# Designing a minibinder for an AbiEii/AbiGii toxin family protein

The target is a bacterial nucleotidyl transferase of the AbiEii/AbiGii toxin family.

Target sequence: MPELRFGEILRVLTDHEVRFVVIGAIAAIAQGYPLTTQDIDITPARDPDNLERLAAALQELEARLRVPADEQGVEFPIDAQMLGNADMWTLRTPYGDLDVSYVPSGTGGYADLRRDARTETIEGVEVFIASLADIIRSKEAAGRVKDQAQLPALRRTLELLRERERRAQE

Starting binder: SIREILKDPENYRKVKGLINIALDVFNLYREKFLKSDGKLAESLIDVLTQQMPEVRDFMKEVFEKLYAGEIRTEEQGERFLESKR

The predicted pose of the binder on its target:
Amino acid sequence: MPELRFGEILRVLTDHEVRFVVIGAIAAIAQGYPLTTQDIDITPARDPDNLERLAAALQELEARLRVPADEQGVEFPIDAQMLGNADMWTLRTPYGDLDVSYVPSGTGGYADLRRDARTETIEGVEVFIASLADIIRSKEAAGRVKDQAQLPALRRTLELLRERERRAQE
Amino acid sequence: SIREILKDPENYRKVKGLINIALDVFNLYREKFLKSDGKLAESLIDVLTQQMPEVRDFMKEVFEKLYAGEIRTEEQGERFLESKR
């Protein structure tokens, strides 16, 4: 049951036709990085039509602002204008936590990440995921201690993926 | 200082957005904020300024104005922001 919770978030986003790329840990896991119980991170396109779709999806998901002082999260007005007011949203839903970042560090946002994105099936939902190279690029630019700590394992994962793909072409 | 930060138009836009989030959430759930002894406001400030920690003290000022009823509309929030340029 906990494993299917990520699938519900992805399914609702997809059913509402939100344009997004899965980033962060889930995208890395899909490419060989060890699985962890983390938030799902996405980069949606930020055009007005997509923000309307995102708002409708987040309303169905009953998304709340994730804050330490309130374990259930703080309700906020979920509409396209509100979603445009910040570059990042840390949300809580009944299905798990969801982080939205329109312009992850070191990236040009959705259009940039979409270029090398891979199609993967995660929990039965077909989605675009950011390439390991783009995930690494973004974490290098972010400079946070936790991001820097992940880089050695991410770089090893990328090297293994490239070797596997090279052998598959032989 | 907030004045130096706001010289960049992109930073002005980001801080204005943060004020509008704080305003709308506070107005919608005023009684919850008033009953929380400030802990909810501090938590929300931490979340809102996570990507821009240099504006944390300014956002505390914004919440002081929200609690005092001195910012109740987006126009009032923007006037306060402009007063810091």

All structures and shifts in binding described here come from computation, not experiment.

## Round 1: V to Y at position 47

The binder's V47, in helix 3, rests against target V67. Suppose it becomes Y: what happens to binding?

It is predicted to improve, and this variant becomes the template for further changes. Y47 contacts target L65, R66, V67, W89 and T90 and hydrogen-bonds to the T90 backbone. The ring probably fills space that V cannot reach.

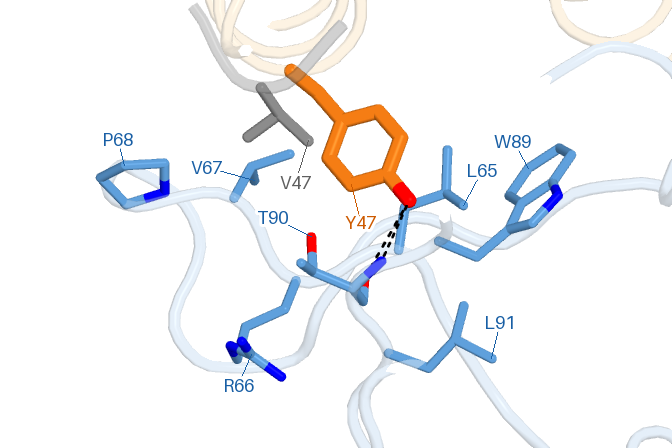
V to Y at position 47 (old side chain gray, new orange), with target residues including V67, W89 and T90 in blue. Each close-up shows one of several predicted models, with close polar atoms joined by dashes; the text counts only contacts that most of the models share.

## Round 2: L to I at position 28, R to K at position 30

In binder helix 2, L28 touches target P77, while R30 has no stable partner. Briefly, what do I28 and K30 do to binding?

They improve it in the prediction, and both join the template. I28 still touches P77 and K30 stays free, so the contacts explain neither the gain nor which change supplies it.

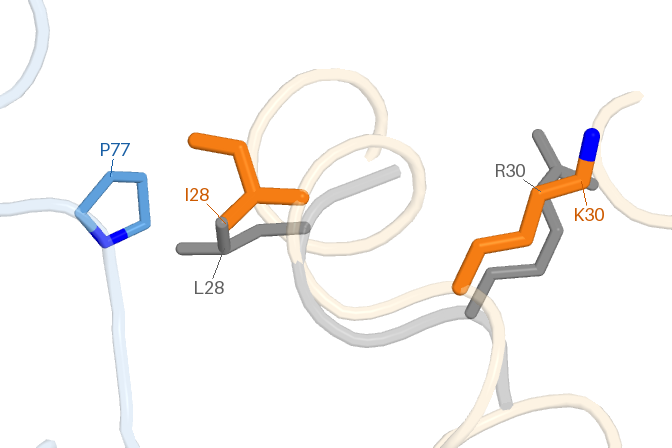
L to I at position 28 and R to K at position 30, with target P77.

## Round 3: K to D at position 14

The binder's K14, in helix 2, grazes target D87. Is D here a gain, a loss or a wash?

A large predicted loss. D14 puts a negative charge beside D87, and the two probably repel.

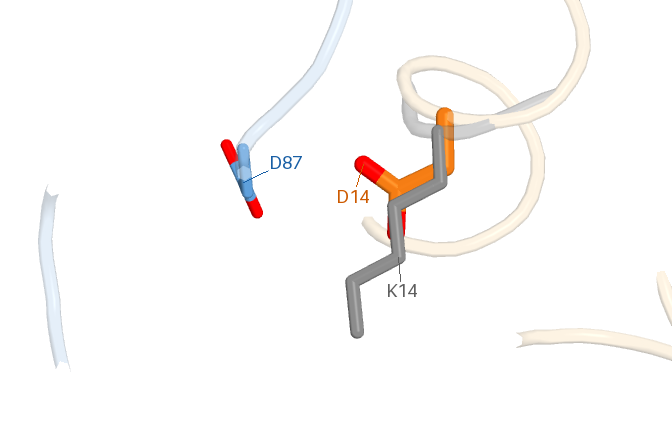
K to D at position 14, beside target D87.

## Round 4: Y to N at position 47

The template's Y47 spans target L65 to V67, W89 and T90. With N instead, is binding tighter, looser or the same?

Much looser, as modelled. N47 touches target V67 and hydrogen-bonds to T90 and the R66 backbone, but these bonds apparently cannot replace the ring's broad packing.

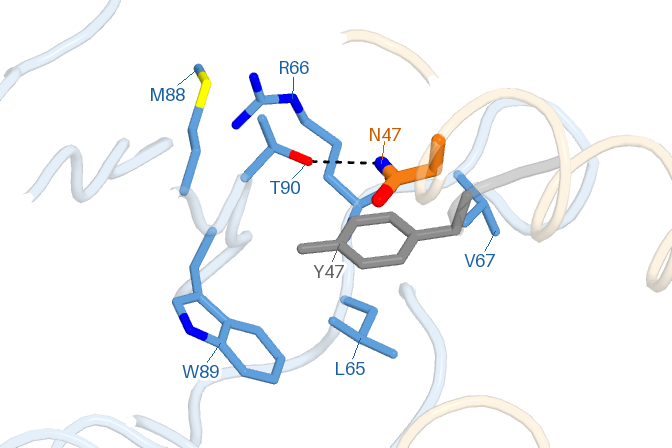
Y to N at position 47, with target R66, V67 and T90.

## Round 5: I to Y at position 21

The binder's I21, in helix 2, nestles among target M82, N85 and W89. Does a Y variant outperform the template?

No, it is predicted to bind far worse. No reliable bound arrangement emerges; perhaps the bulky, polar-tipped ring does not fit this largely nonpolar patch.

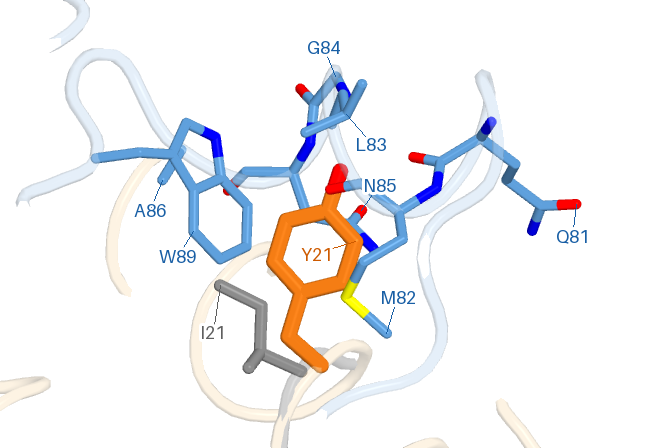
I to Y at position 21, overlaid on the template's pose, with target M82, N85 and W89.

## Round 6: Y to I at position 47

The binder's Y47 covers the patch around target V67 and bonds to the T90 backbone. Suppose I replaces it: how does binding respond?

It is expected to weaken sharply. I47 only brushes target R66, V67 and T90, suggesting that hydrophobicity without reach is not enough.

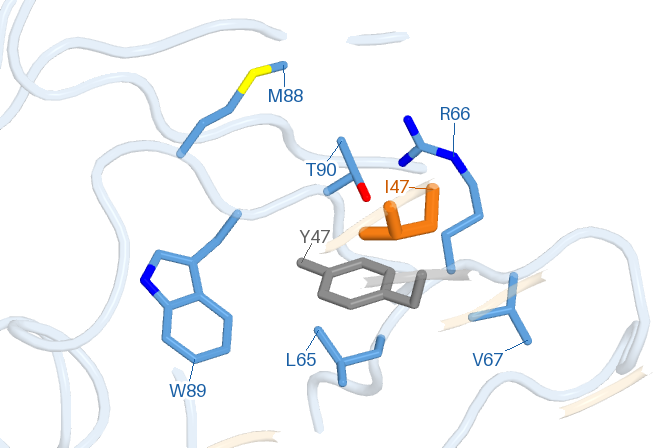
Y to I at position 47, near target R66, V67 and T90.

## Round 7: R to K at position 13, Y to F at position 29

In binder helix 2, R13 forms a salt bridge with target D87 near the like-charged target R46, and Y29 lies against target E75 and F76. How do K13 and F29 affect binding?

They severely impair predicted binding. K13 holds no lasting contact, and F29 keeps only E75. Either change could be responsible, conservative as both look.

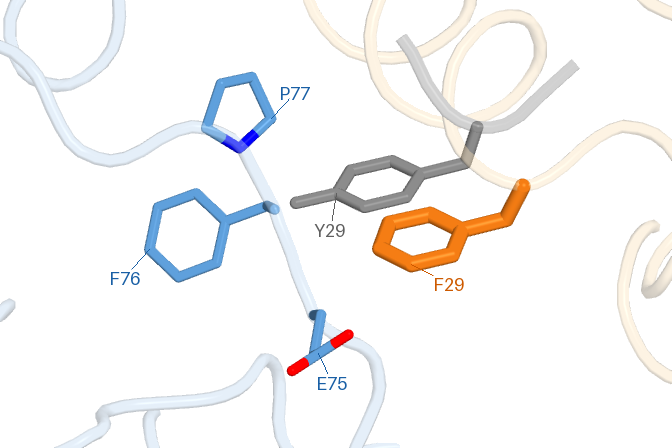
Y to F at position 29, with target E75, F76 and P77.

## Round 8: K to H at position 32

The binder's K32, in helix 2, forms a salt bridge with target E75. A quick check on H here: gain, loss or wash?

A large computed loss. The binder docks differently, with H32 against target A86 and D87, hydrogen-bonded to the latter's backbone. Shorter and mostly uncharged, H probably cannot sustain the original charge pairing.

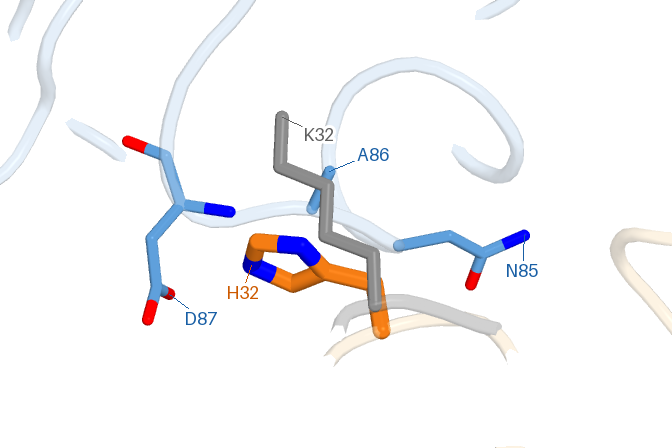
K to H at position 32, with the template overlaid on the new pose near target A86 and D87.

## Round 9: I to F at position 21

The template's I21 contacts target M82, N85 and W89. What is the verdict on F: tighter, looser or the same?

Far looser, by prediction. F21 reaches target L65, F76, M82 and W89, but the binder shifts and its D24 leaves M82. The ring seems to fit only by displacing the helix.

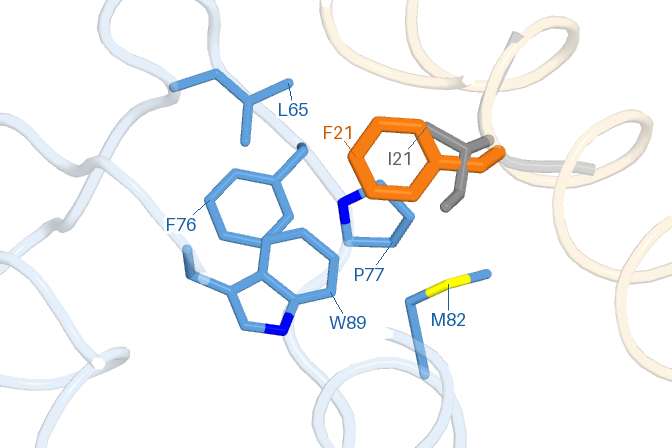
I to F at position 21, with the template overlaid on the new pose near target L65, F76, M82 and W89.

## Round 10: Y to I at position 29

The binder's Y29 leans on target E75 and F76. Does a variant with I bind better than the template?

No, it is predicted to underperform. I29 merely skims target V74, and probably gives up the ring's packing with no polar group to compensate.

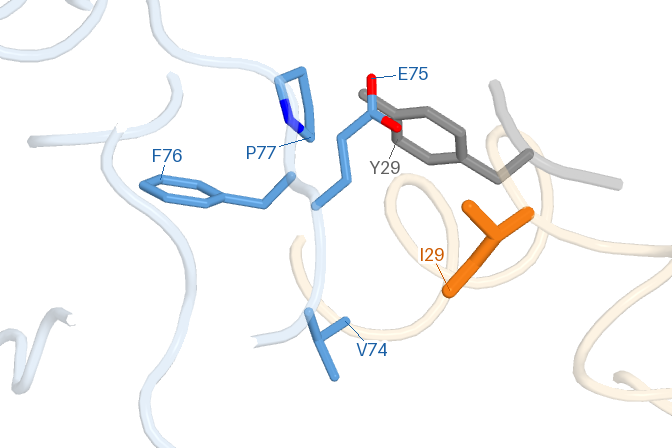
Y to I at position 29, with target V74, E75 and F76.

## Round 11: V to A at position 25, Q to Y at position 50

The binder's V25, in helix 2, touches target F76, and its loop residue Q50 hydrogen-bonds to target T90. Suppose they become A and Y: what happens?

Modelled binding weakens greatly. Neither new residue keeps a stable contact, so lost packing, the lost hydrogen bond or both may be the cause.

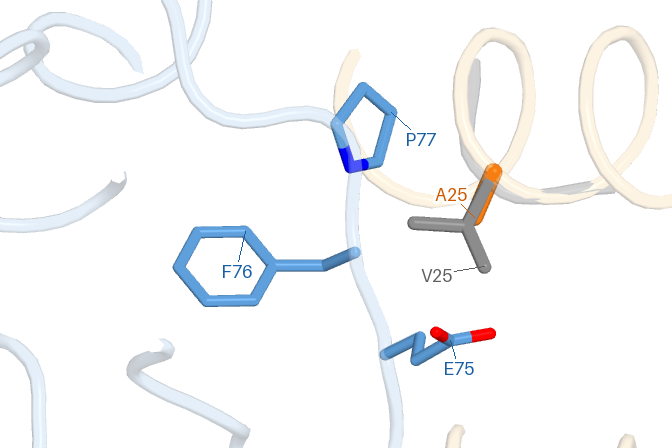
V to A at position 25, with target E75, F76 and P77.

## Round 12: Y to N at position 29

The template's Y29 lies along target E75 and F76. In brief, what does N here do to binding?

It improves predicted binding, and N29 enters the template. It hydrogen-bonds to the backbone of target E75. Among other adjustments, binder K14 takes over from R13 in pairing with target D87. The same adjustments accompany I29, so the new backbone bond is the likelier source of the gain.

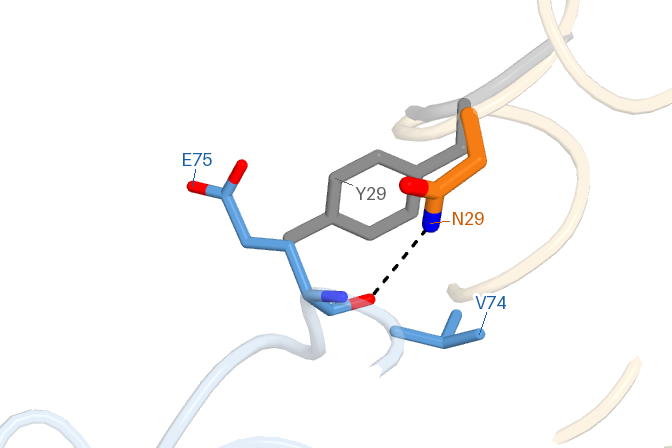
Y to N at position 29, with the previous template overlaid on the new pose near target V74 and E75.

## Round 13: Q to R at position 50

The binder's Q50 now rests on target M88. Is R a gain, a loss or a wash?

A predicted wash, so Q stays. R50 touches target M88 and T90, hydrogen-bonding to T90 and the M88 backbone. The cost of immobilizing a long, solvated side chain may cancel those additions.

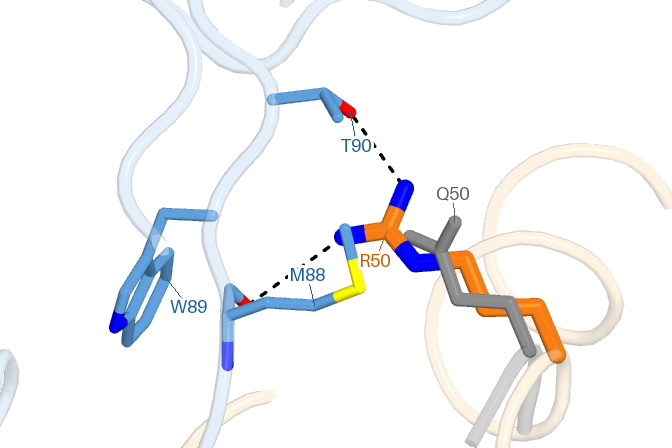
Q to R at position 50, with target M88, W89 and T90.

## Round 14: I to K at position 21

The binder's I21 now sits among target M82, N85, A86 and W89. Does K make binding tighter, looser or the same?

Much looser in the computation, which finds no dependable docking. Burying a charge against M82 and W89 is probably too costly.

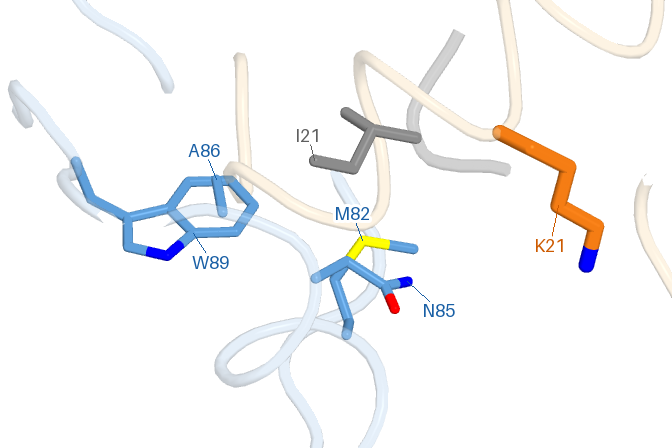
I to K at position 21, overlaid on the template's pose, with target M82, N85, A86 and W89.

## Round 15: I to M at position 21

The template's I21 meets target M82, N85, A86 and W89. Does an M variant outperform it?

No, its predicted binding is far weaker. M21 keeps M82 and W89 but loses N85 and A86. The site appears to need the compact, branched shape of I as well as its hydrophobicity.

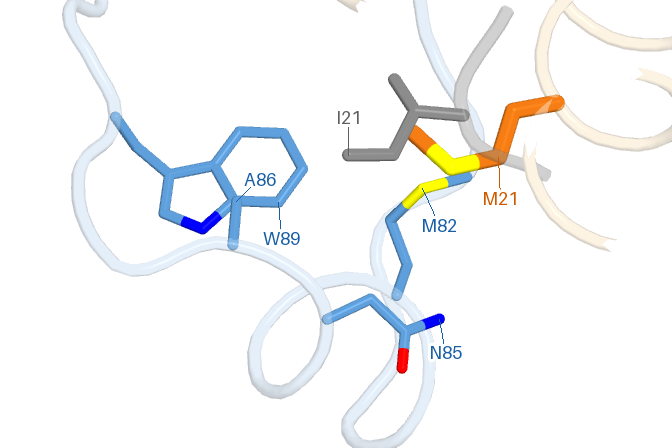
I to M at position 21, with target M82, N85, A86 and W89.

## Round 16: I to L at position 28, Q to G at position 51

The binder's I28 lies across target E75, F76 and P77, and its loop residue Q51 touches target M88. Suppose they become L and G: what follows?

Little change in binding is expected, and the template stands. L28 keeps the same partners, while G51 loses M88. Unless the effects cancel, that contact seems dispensable.

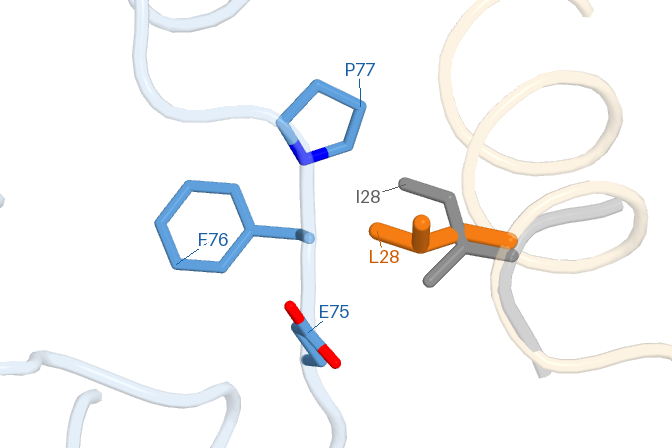
I to L at position 28, with target E75, F76 and P77.

## Round 17: G to A at position 77

The binder's G77, in helix 5, has no persistent target contact. Briefly, how does A affect binding?

It has essentially no predicted effect and is not kept. A77 also stays off the target, which probably explains the result.

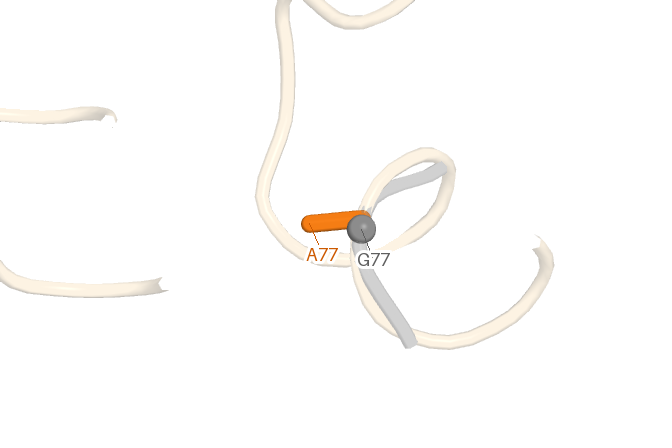
G to A at position 77, with no target residue near enough to show.

## Round 18: I to V at position 28, K to I at position 32

The binder's I28 covers target E75 to P77, and its K32 now pairs with target D70. Are V28 and I32 together a gain, a loss or a wash?

A large predicted loss. The binder shifts, V28 loses its hold, and I32 only grazes target A86, M88 and W89. Losing the charge may matter, as round 8 suggests, but the two changes cannot be separated.

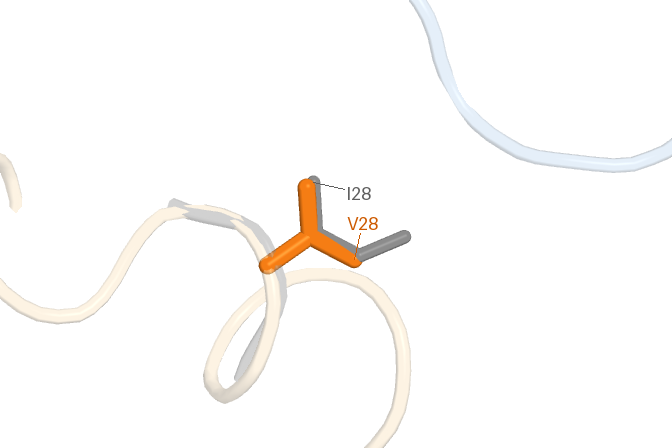
I to V at position 28, with the template overlaid on the new pose and no target residue near enough to show.

## The final design

The best design comes from round 12 and is predicted to bind far better than the start. It carries L to I at position 28, Y to N at position 29, R to K at position 30 and V to Y at position 47.

Final binder: SIREILKDPENYRKVKGLINIALDVFNINKEKFLKSDGKLAESLIDYLTQQMPEVRDFMKEVFEKLYAGEIRTEEQGERFLESKR

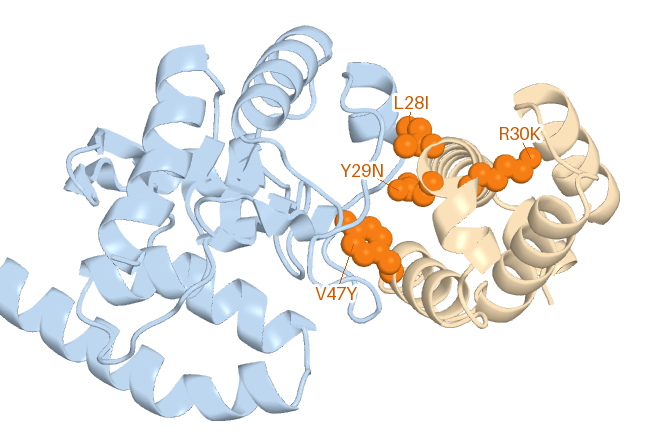
The final complex, with the target pale blue, the binder pale orange and the changed side chains as orange spheres.

## What this target wants

The predictions favor an interface built on binder helices 2 and 3. Position 21 prefers compact, branched I against target M82 and W89. Position 47 prefers Y, which combines broad packing with a bond to the target's T90 backbone. Small, polar N suits position 29, where it reaches the target's E75 backbone. K at positions 14 and 32 complements target D87 and D70. Nonpolar V25 and I28 or L28 cover target F76 and P77, though their support comes only from paired changes.

The predictions argue against rings, charge or flexible M at binder position 21, smaller residues at 47, I at 29, an acid at 14 and removing the charge at 32. Extra contacts alone, as with R at position 50, need not improve computed binding.